Mutating a minibinder against an Lrp/AsnC family transcriptional regulator

The target, an Lrp/AsnC family regulator from an Alphaproteobacteria bacterium: MHCIFVQLRCHPGKTYEVADEIYRREIVSELYSTSGEYDLLMKIYLEDGVDIGKWINDNIANIPGISRSLTTLTFRAF

The starting binder, a 90-residue minibinder: MKLTRRFEEDGITMNIYGLDDYSDDDIEFFRTLMSFAKASAGKPSFEQDFQLITPERVLPATVRKDADGEITIDVEYDEEAYARLVAARQ

The predicted pose of the binder on its target:
Amino acid sequence: MHCIFVQLRCHPGKTYEVADEIYRREIVSELYSTSGEYDLLMKIYLEDGVDIGKWINDNIANIPGISRSLTTLTFRAF
Amino acid sequence: MKLTRRFEEDGITMNIYGLDDYSDDDIEFFRTLMSFAKASAGKPSFEQDFQLITPERVLPATVRKDADGEITIDVEYDEEAYARLVAARQ
């Protein structure tokens, strides 16, 4: 089981629509509204053996309304 | 920041700056970036940011496809981000 984090900056006025699409896709463990450089924080658990790069392309990168994203990979807990 | 290694695979160029010894986690991160780049190759121009955070380092990266269709991955060691992470753990 891998844990990754994705932070999204949404186009002006699009944050609700982006969050709704994320929920519809049922792809996050947790979704938070944030302040600062990004608008949303996604916490995602992926099964071992999943191709993480391809998964992000297929499940995140095609969500409409995103202006920027940052994907954080962590392979080990602190 | 100094270019330390360049890889090319399937027309995709990966440039690594400021880091010339790689842990297993670094290598897995590079594979993840390359896999994203290959999966996204059919898309119009894009820019996607990534980072690896481990107990040893913070390693930001960007995968981008420019207007000419060229896909580049840039990976850069971030000493300051790591120092901030270590300080926050205290």
């Amino acid at each position: 089981m891998h844990c990754i984090f994705v932070q999204l900056r949404c186009h002006p006025g699009k944050t609700y629509e982006v969050a709704d699409e994320i929920y519809r896709r049922e792809i996050v463990s947790e979704l938070y509204s944030t302040s600062g450089e990004y608008d949303l924080l996604m916490k995602i658990y992926l099964e071992d053996g999943v191709d993480i790069g391809k998964w992000i392309n297929d499940n995140i990168a095609n969500i409409p309304g995103i202006s920027r994203s940052l994907t954080t990979l962590t392979f080990r807990a602190f | 920041m100094k270019l330390t290694r360049r890889f090319e695979e399937d027309g995709i160029t990966m440039n690594i700056y400021g880091l010339d010894d790689y842990s297993d986690d670094d290598i897995e991160f590079f594979r993840t970036l390359m896999s994203f780049a290959k999966a996204s190759a059919g898309k119009p121009s894009f820019e996607q940011d990534f980072q690896l955070i481990t107990p040893e380092r913070v390693l930001p990266a960007t995968v981008r496809k420019d207007a000419d269709g060229e896909i580049t991955i840039d990976v850069e060691y971030d000493e300051e981000a790591y120092a901030r992470l270590v300080a926050a753990r205290q």

The site combines a target helix, including Ile52 to Asn57, with a strand running from Arg68 to Leu73 and the loop beyond it. The binder's first helix lies across this surface, while its third strand, around residues 48 to 53, pairs with the target strand through backbone hydrogen bonds. Every structure and outcome here is computed, and nothing has been measured. Each mutant is built on the current lead, initially the starting binder, and compared with it.

Is E28Y/Q48T/F50Q/Q51Y worse at binding the target than the current lead? Yes, it is predicted to be far worse. In the lead, the binder's Glu28 rests on the target's Phe75, and its Gln48, Phe50 and Gln51 line the target strand. The mutant has no reliable docked position, so its contacts cannot be read. Changing so much of the pairing strand may undermine it.

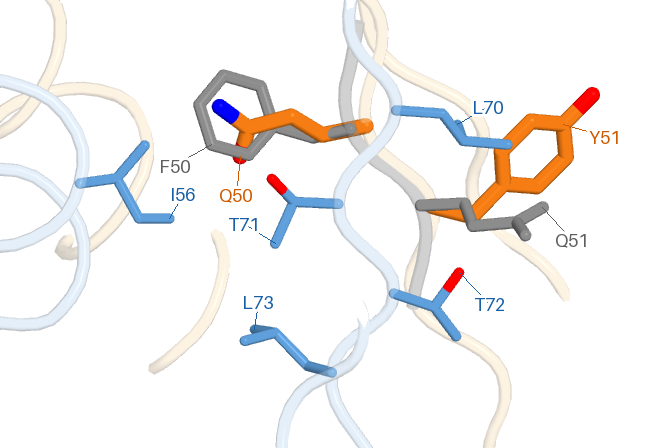
Q51Y and F50Q near the target's Ile56 and Leu70 to Leu73, with old side chains gray, new ones orange and target residues blue. Dashes in these pictures mark polar contacts in a single prediction; the text counts only contacts that most of the models share.

Does L85M raise binding? It doesn't; predicted binding is flat. Leu85, on the binder's second helix, only grazes the target's Phe78, and methionine makes no lasting contact. There seems little to lose at this fringe.

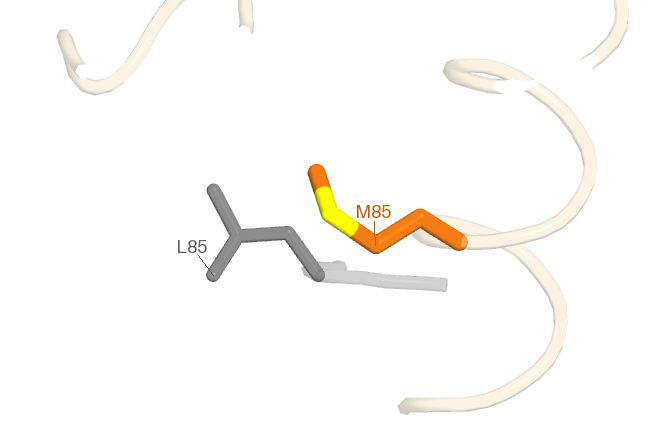
L85M, with the old binder laid onto the new pose and no target residue close enough to draw.

Does S40P/D49S/Q51H/L85A help or harm binding? It harms it, by prediction. The strands stay paired, but the binder's His51 lacks the side-chain hydrogen bond that Gln51 makes to the target's Thr72, and the binder's Lys43 lets go of the target's Asn57. Proline may also strain the first helix, though no mutation can be blamed separately.

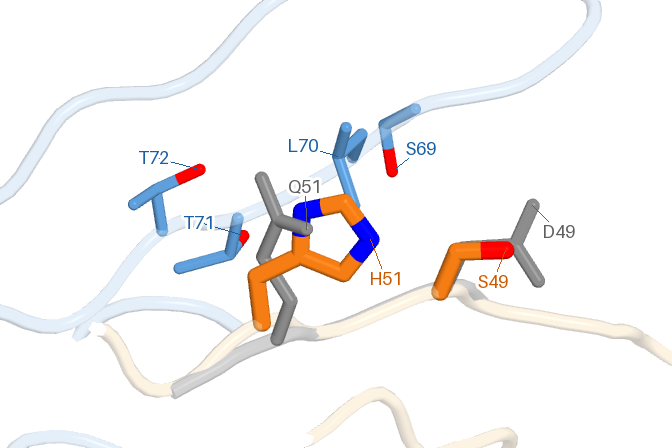
Q51H and D49S beside the target's Ser69 to Thr72.

How does E56Q look for binding? Unremarkable, with predicted binding unchanged. Glu56, in a binder loop, forms a salt bridge with the target's Arg76, which neutral glutamine gives up. Exposed salt bridges often contribute little because water competes for the charges, and that may apply here.

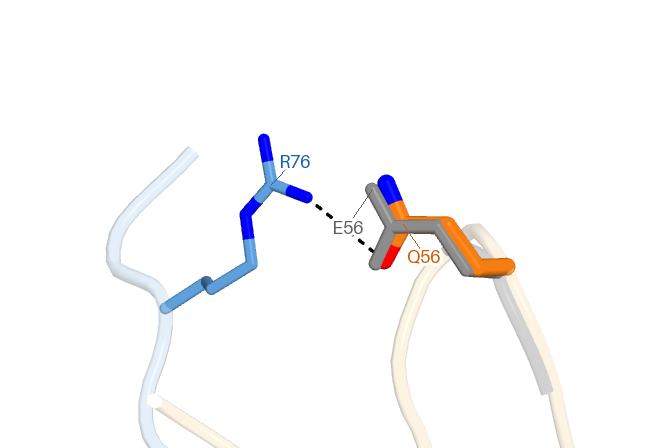
E56Q near the target's Arg76.

Does F36L/K43E/T54A/L85F hold onto the target as well as before? Yes, about as well in the model. On the binder's first helix, Leu36 keeps Phe36's contacts with the target's Gly53 and Ile56 but falls short of Asn57 and Ala61. Hydrogen bonds from binder positions 43 and 48 also disappear. These appear dispensable, and leucine seems an adequate hydrophobic substitute in this combination. The lead is unchanged.

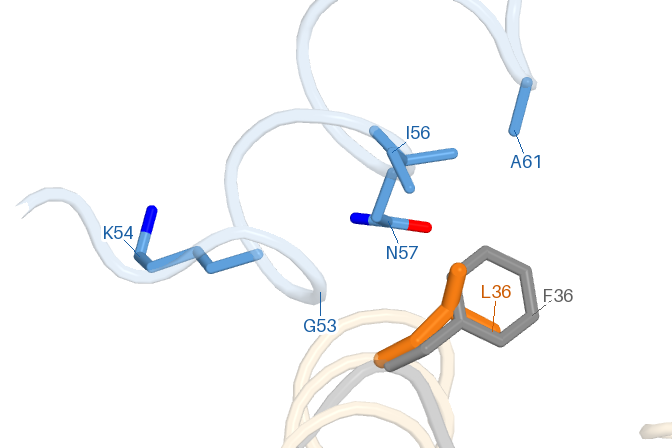
F36L against the target's Gly53, Ile56, Asn57 and Ala61.

Should we worry about A39G/K43I/L52H/E56L? Yes, binding is predicted to worsen sharply. The binder's Ala39 sits against the target's Lys54 and Asn57, whereas glycine hardly reaches Asn57. On the binder strand, polar His52 largely abandons Leu52's packing against the target's Leu73 and Phe75, and the salt bridges to the target's Arg76 vanish. Since contacts from binder positions 43 and 56 were lost harmlessly before, positions 39 and 52 are likelier culprits.

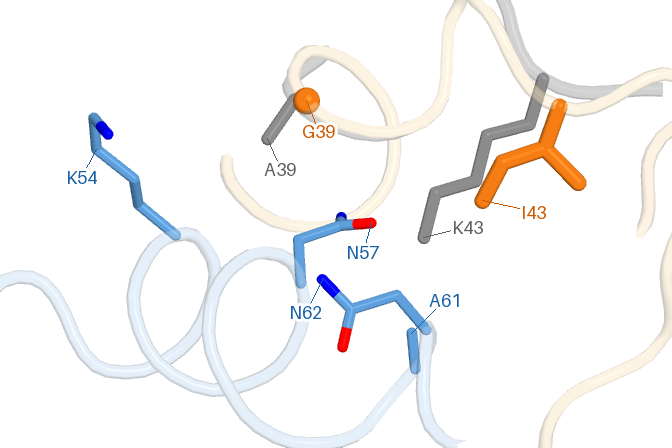
A39G and K43I near the target's Lys54, Asn57, Ala61 and Asn62.

Is F36L/Q48R/Q51K/R89H a weaker binder than the current lead? Yes, it is predicted to be weaker. The binder's Arg48 and Lys51 forfeit hydrogen bonds to the target's Ser69 and Thr72, respectively, and Leu36 again covers less of the target helix. F36L was tolerated earlier, so suspicion falls on the strand, where added positive charge near the target's Arg68 may be unwelcome.

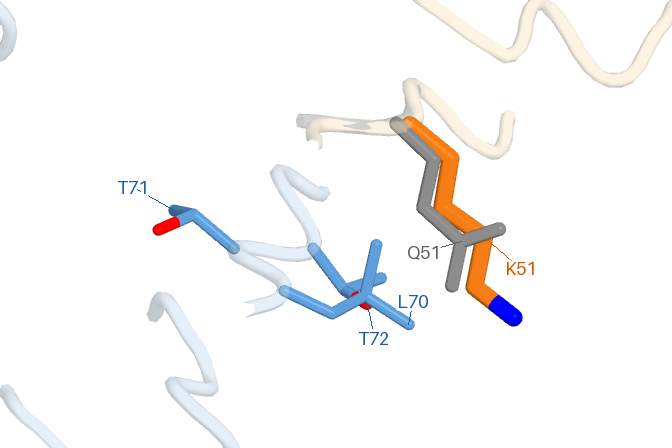
Q51K beside the target's Leu70, Thr71 and Thr72.

Does T32I/S40N/Q51R/T54S raise binding? It doesn't; it lowers predicted binding. The binder's Ile32 newly reaches the target's Phe75, and its Asn40 bonds to the target's Asn57, but neighboring Ala39 loses its backbone bond to that residue and its packing on Lys54. The binder's Arg51 still bonds to the target's Thr72 but no longer packs against it. The losses apparently outweigh the gains.

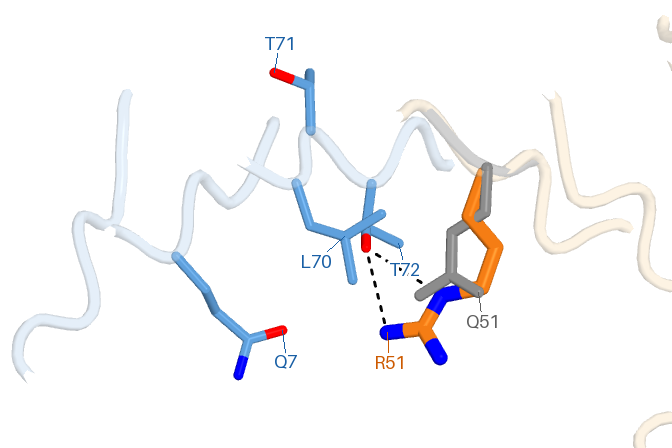
Q51R near the target's Gln7 and Leu70 to Thr72.

Is F29L/A39G/F50L/R89K a help or a harm? A large harm, the prediction says. The lead's Phe29, Ala39 and Phe50 touch the target's Leu73, Asn57 and Thr71, respectively, and all become smaller. No trustworthy complex emerges. Thinner packing and a helix loosened by glycine are plausible causes.

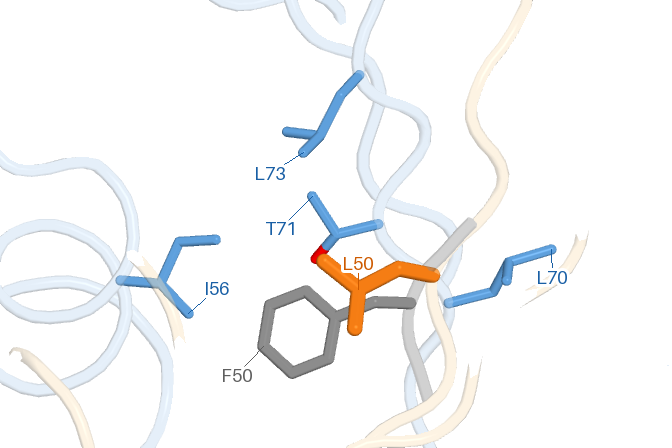
F50L near the target's Ile56, Leu70, Thr71 and Leu73.

How does S40E/Q51F/L52N/I53H look? Very poor; predicted binding deteriorates steeply. In the lead, binder residues 51 to 53 pair with the target strand and cover its Leu73, Phe75 and Phe78. Swapping leucine and isoleucine for polar residues probably spoils that hydrophobic fit, but the mutant's placement is too uncertain to tell.

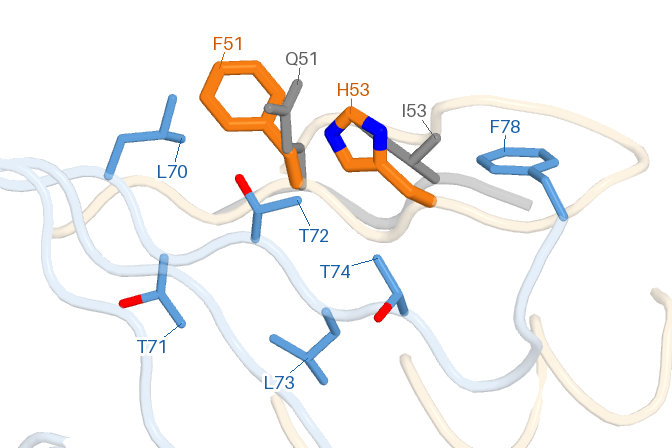
Q51F and I53H, laid onto the earlier design's pose, beside the target's Leu70 to Thr74 and Phe78.

Does E28D hold on as well as before? Yes, just as well by prediction. Aspartate keeps the charge at this spot on the binder's first helix and, though shorter, still touches the target's Phe75. The starting binder remains the lead.

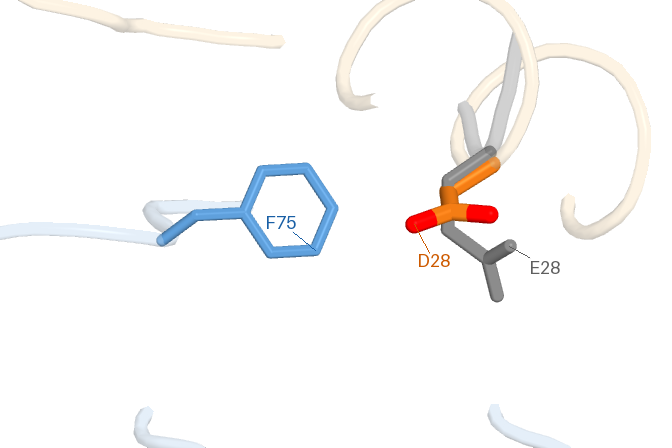
E28D beside the target's Phe75.

Is T32I a cause for concern? No, it is predicted to enhance binding. The binder's Thr32, on the first helix, faces the target's Ile52 and Leu73. Isoleucine keeps those contacts and extends to Phe75, probably benefiting from hydrocarbon in place of a hydroxyl in these oily surroundings. The earlier loss in a mutant containing T32I therefore likely came from its companions. This mutant becomes the current lead.

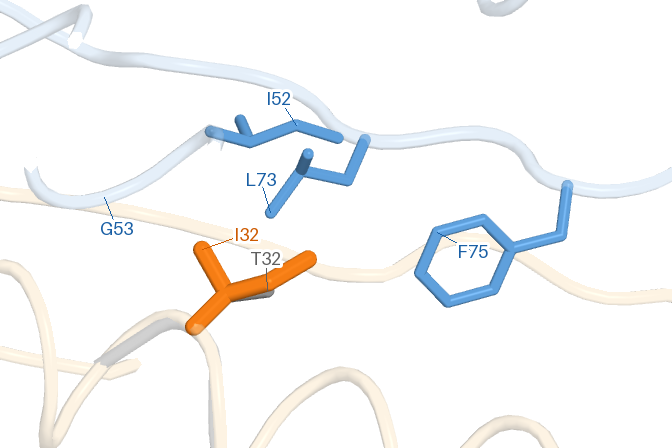
T32I among the target's Ile52, Gly53, Leu73 and Phe75.

Is F50W worse at binding than the current lead? No, it is predicted to be equivalent. Phe50, on the binder strand, contacts the target's Thr71, and the larger tryptophan also reaches Ile56 and Leu73. There is evidently room for it, yet the added contacts bring no clear gain, and it is not kept.

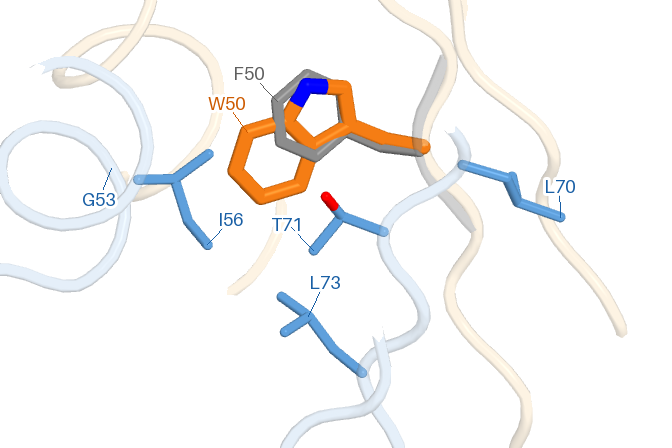
F50W near the target's Ile56, Thr71 and Leu73.

Does D25E/D49T/Q51I/L52I raise binding? It doesn't; predicted binding falls a long way. The binder's Glu25 misses the salt bridge Asp25 makes to the target's Arg76. Its Thr49 loses the backbone bond to the target's Ser69, and its Ile51 leaves the target's Thr72. Residues branched next to the backbone usually suit strands, but here they may crowd the pairing.

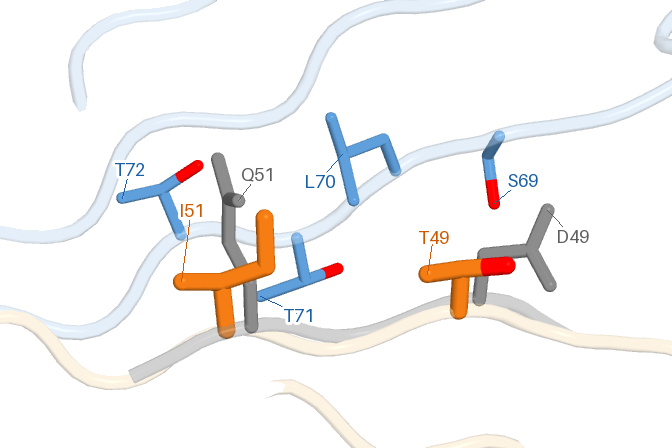
Q51I and D49T along the target's Ser69 to Thr72.

Does F29Y/S40L/Q51L/L52M help or harm? It does serious harm to predicted binding. The binder's Tyr29 gains contact with the target's Phe75, but its Leu51 cannot offer the target's Thr72 a side-chain hydrogen bond, and its Met52 slips off the target's Leu73. The binder's unchanged Ile53 also loses its backbone bond to Leu73, suggesting that the strand pairing frays.

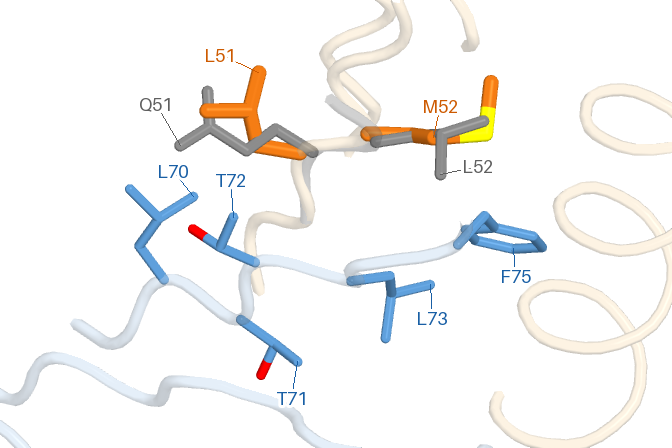
Q51L and L52M beside the target's Leu70 to Leu73 and Phe75.

How does F36R/A39K/L85R/R89Q look for binding? Poor; modelled binding deteriorates. The binder's Arg36 loses the target's Ile56 and Ala61, and its Lys39 lacks Ala39's backbone bond to the target's Asn57. Binder positions 85 and 89 also release the target's Phe78, which they pack against in this lead. Positive charges probably sit badly on a partly hydrophobic helix bearing the target's Lys54.

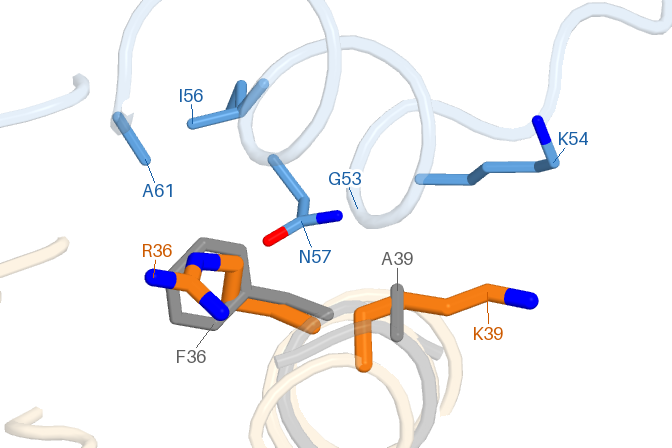
F36R and A39K facing the target's Gly53, Lys54, Ile56, Asn57 and Ala61.

Does F36I hold onto the target as well as before? No, it is predicted to hold on far less well. Of the target's Gly53, Ile56, Asn57 and Ala61, all covered by the binder's Phe36, isoleucine retains only Gly53. A new salt bridge from the binder's Glu47 to the target's Arg68 does not compensate. Leucine, equal in size, reached Ile56 and was tolerated in one combination, so isoleucine's early branching probably gives it the wrong shape.

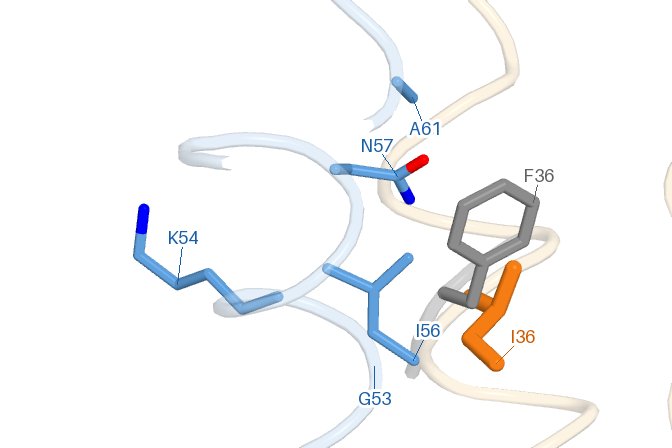
F36I facing the target's Gly53, Ile56, Asn57 and Ala61.

Should we worry about E28R/S40A/Q48F/F50W? No, binding is predicted to improve. The binder's Arg28 stays against the target's Phe75 and adds a hydrogen bond to His2. On the binder strand, Phe48 trades a hydrogen bond with the target's Ser69 for packing on Ala61, while Trp50 spans the target's Ile56, Thr71 and Leu73. The binder's Ala40, like the serine before it, only brushes the target. F50W alone was neutral, so the gain presumably needs the other mutations, though their shares are unknown. This mutant becomes the current lead.

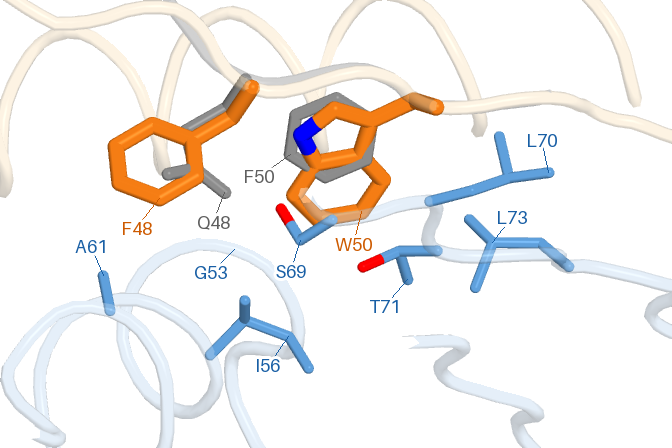
F50W and Q48F near the target's Ile56, Ala61 and Ser69 to Leu73.

The best design overall carries E28R/T32I/S40A/Q48F/F50W. It is predicted to bind far better than the starting binder, with a confidently modelled interface.

Its sequence: MKLTRRFEEDGITMNIYGLDDYSDDDIRFFRILMSFAKAAAGKPSFEFDWQLITPERVLPATVRKDADGEITIDVEYDEEAYARLVAARQ

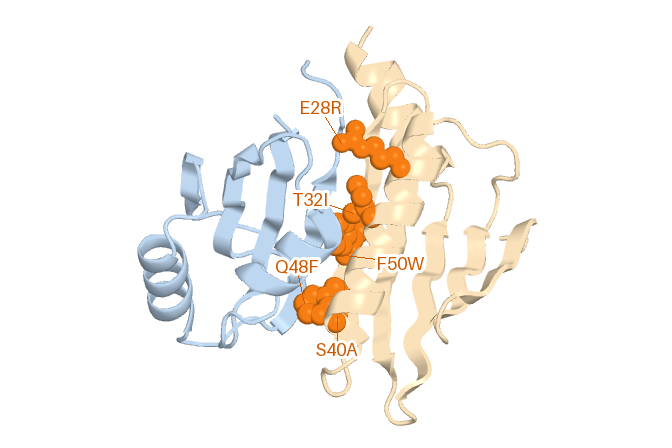
The whole final complex, with the target pale blue, the binder pale orange and side chains that differ from the start as orange spheres.

For this target, the predictions favor a binder that pairs a strand with the target's Ser69 to Leu73 and fills the adjoining hydrophobic surface from a helix. The clearest evidence concerns that helix. Binder position 32 does better with isoleucine than threonine against the target's Ile52, Leu73 and Phe75. Position 36 suits a side chain that extends across the target's Gly53 to Ile56, with phenylalanine the safest choice and isoleucine one to avoid.

On the binder strand, the predictions favor an aromatic ring at 50, glutamine at 51 to pack on and bond with the target's Thr72, and leucine at 52 against the target's Leu73 and Phe75. Every mutant altering Gln51, Leu52 or the helix's Ala39 fares worse, though always with other mutations present, so these are best left alone. Arg28, Ala40, Phe48 and Trp50 are favored as a set, while the binder's Lys43, Glu56 and Leu85 seem replaceable. The changes to avoid are those that disturb the strand pairing or put glycine, charge or polar groups where the binder meets the target with hydrocarbon.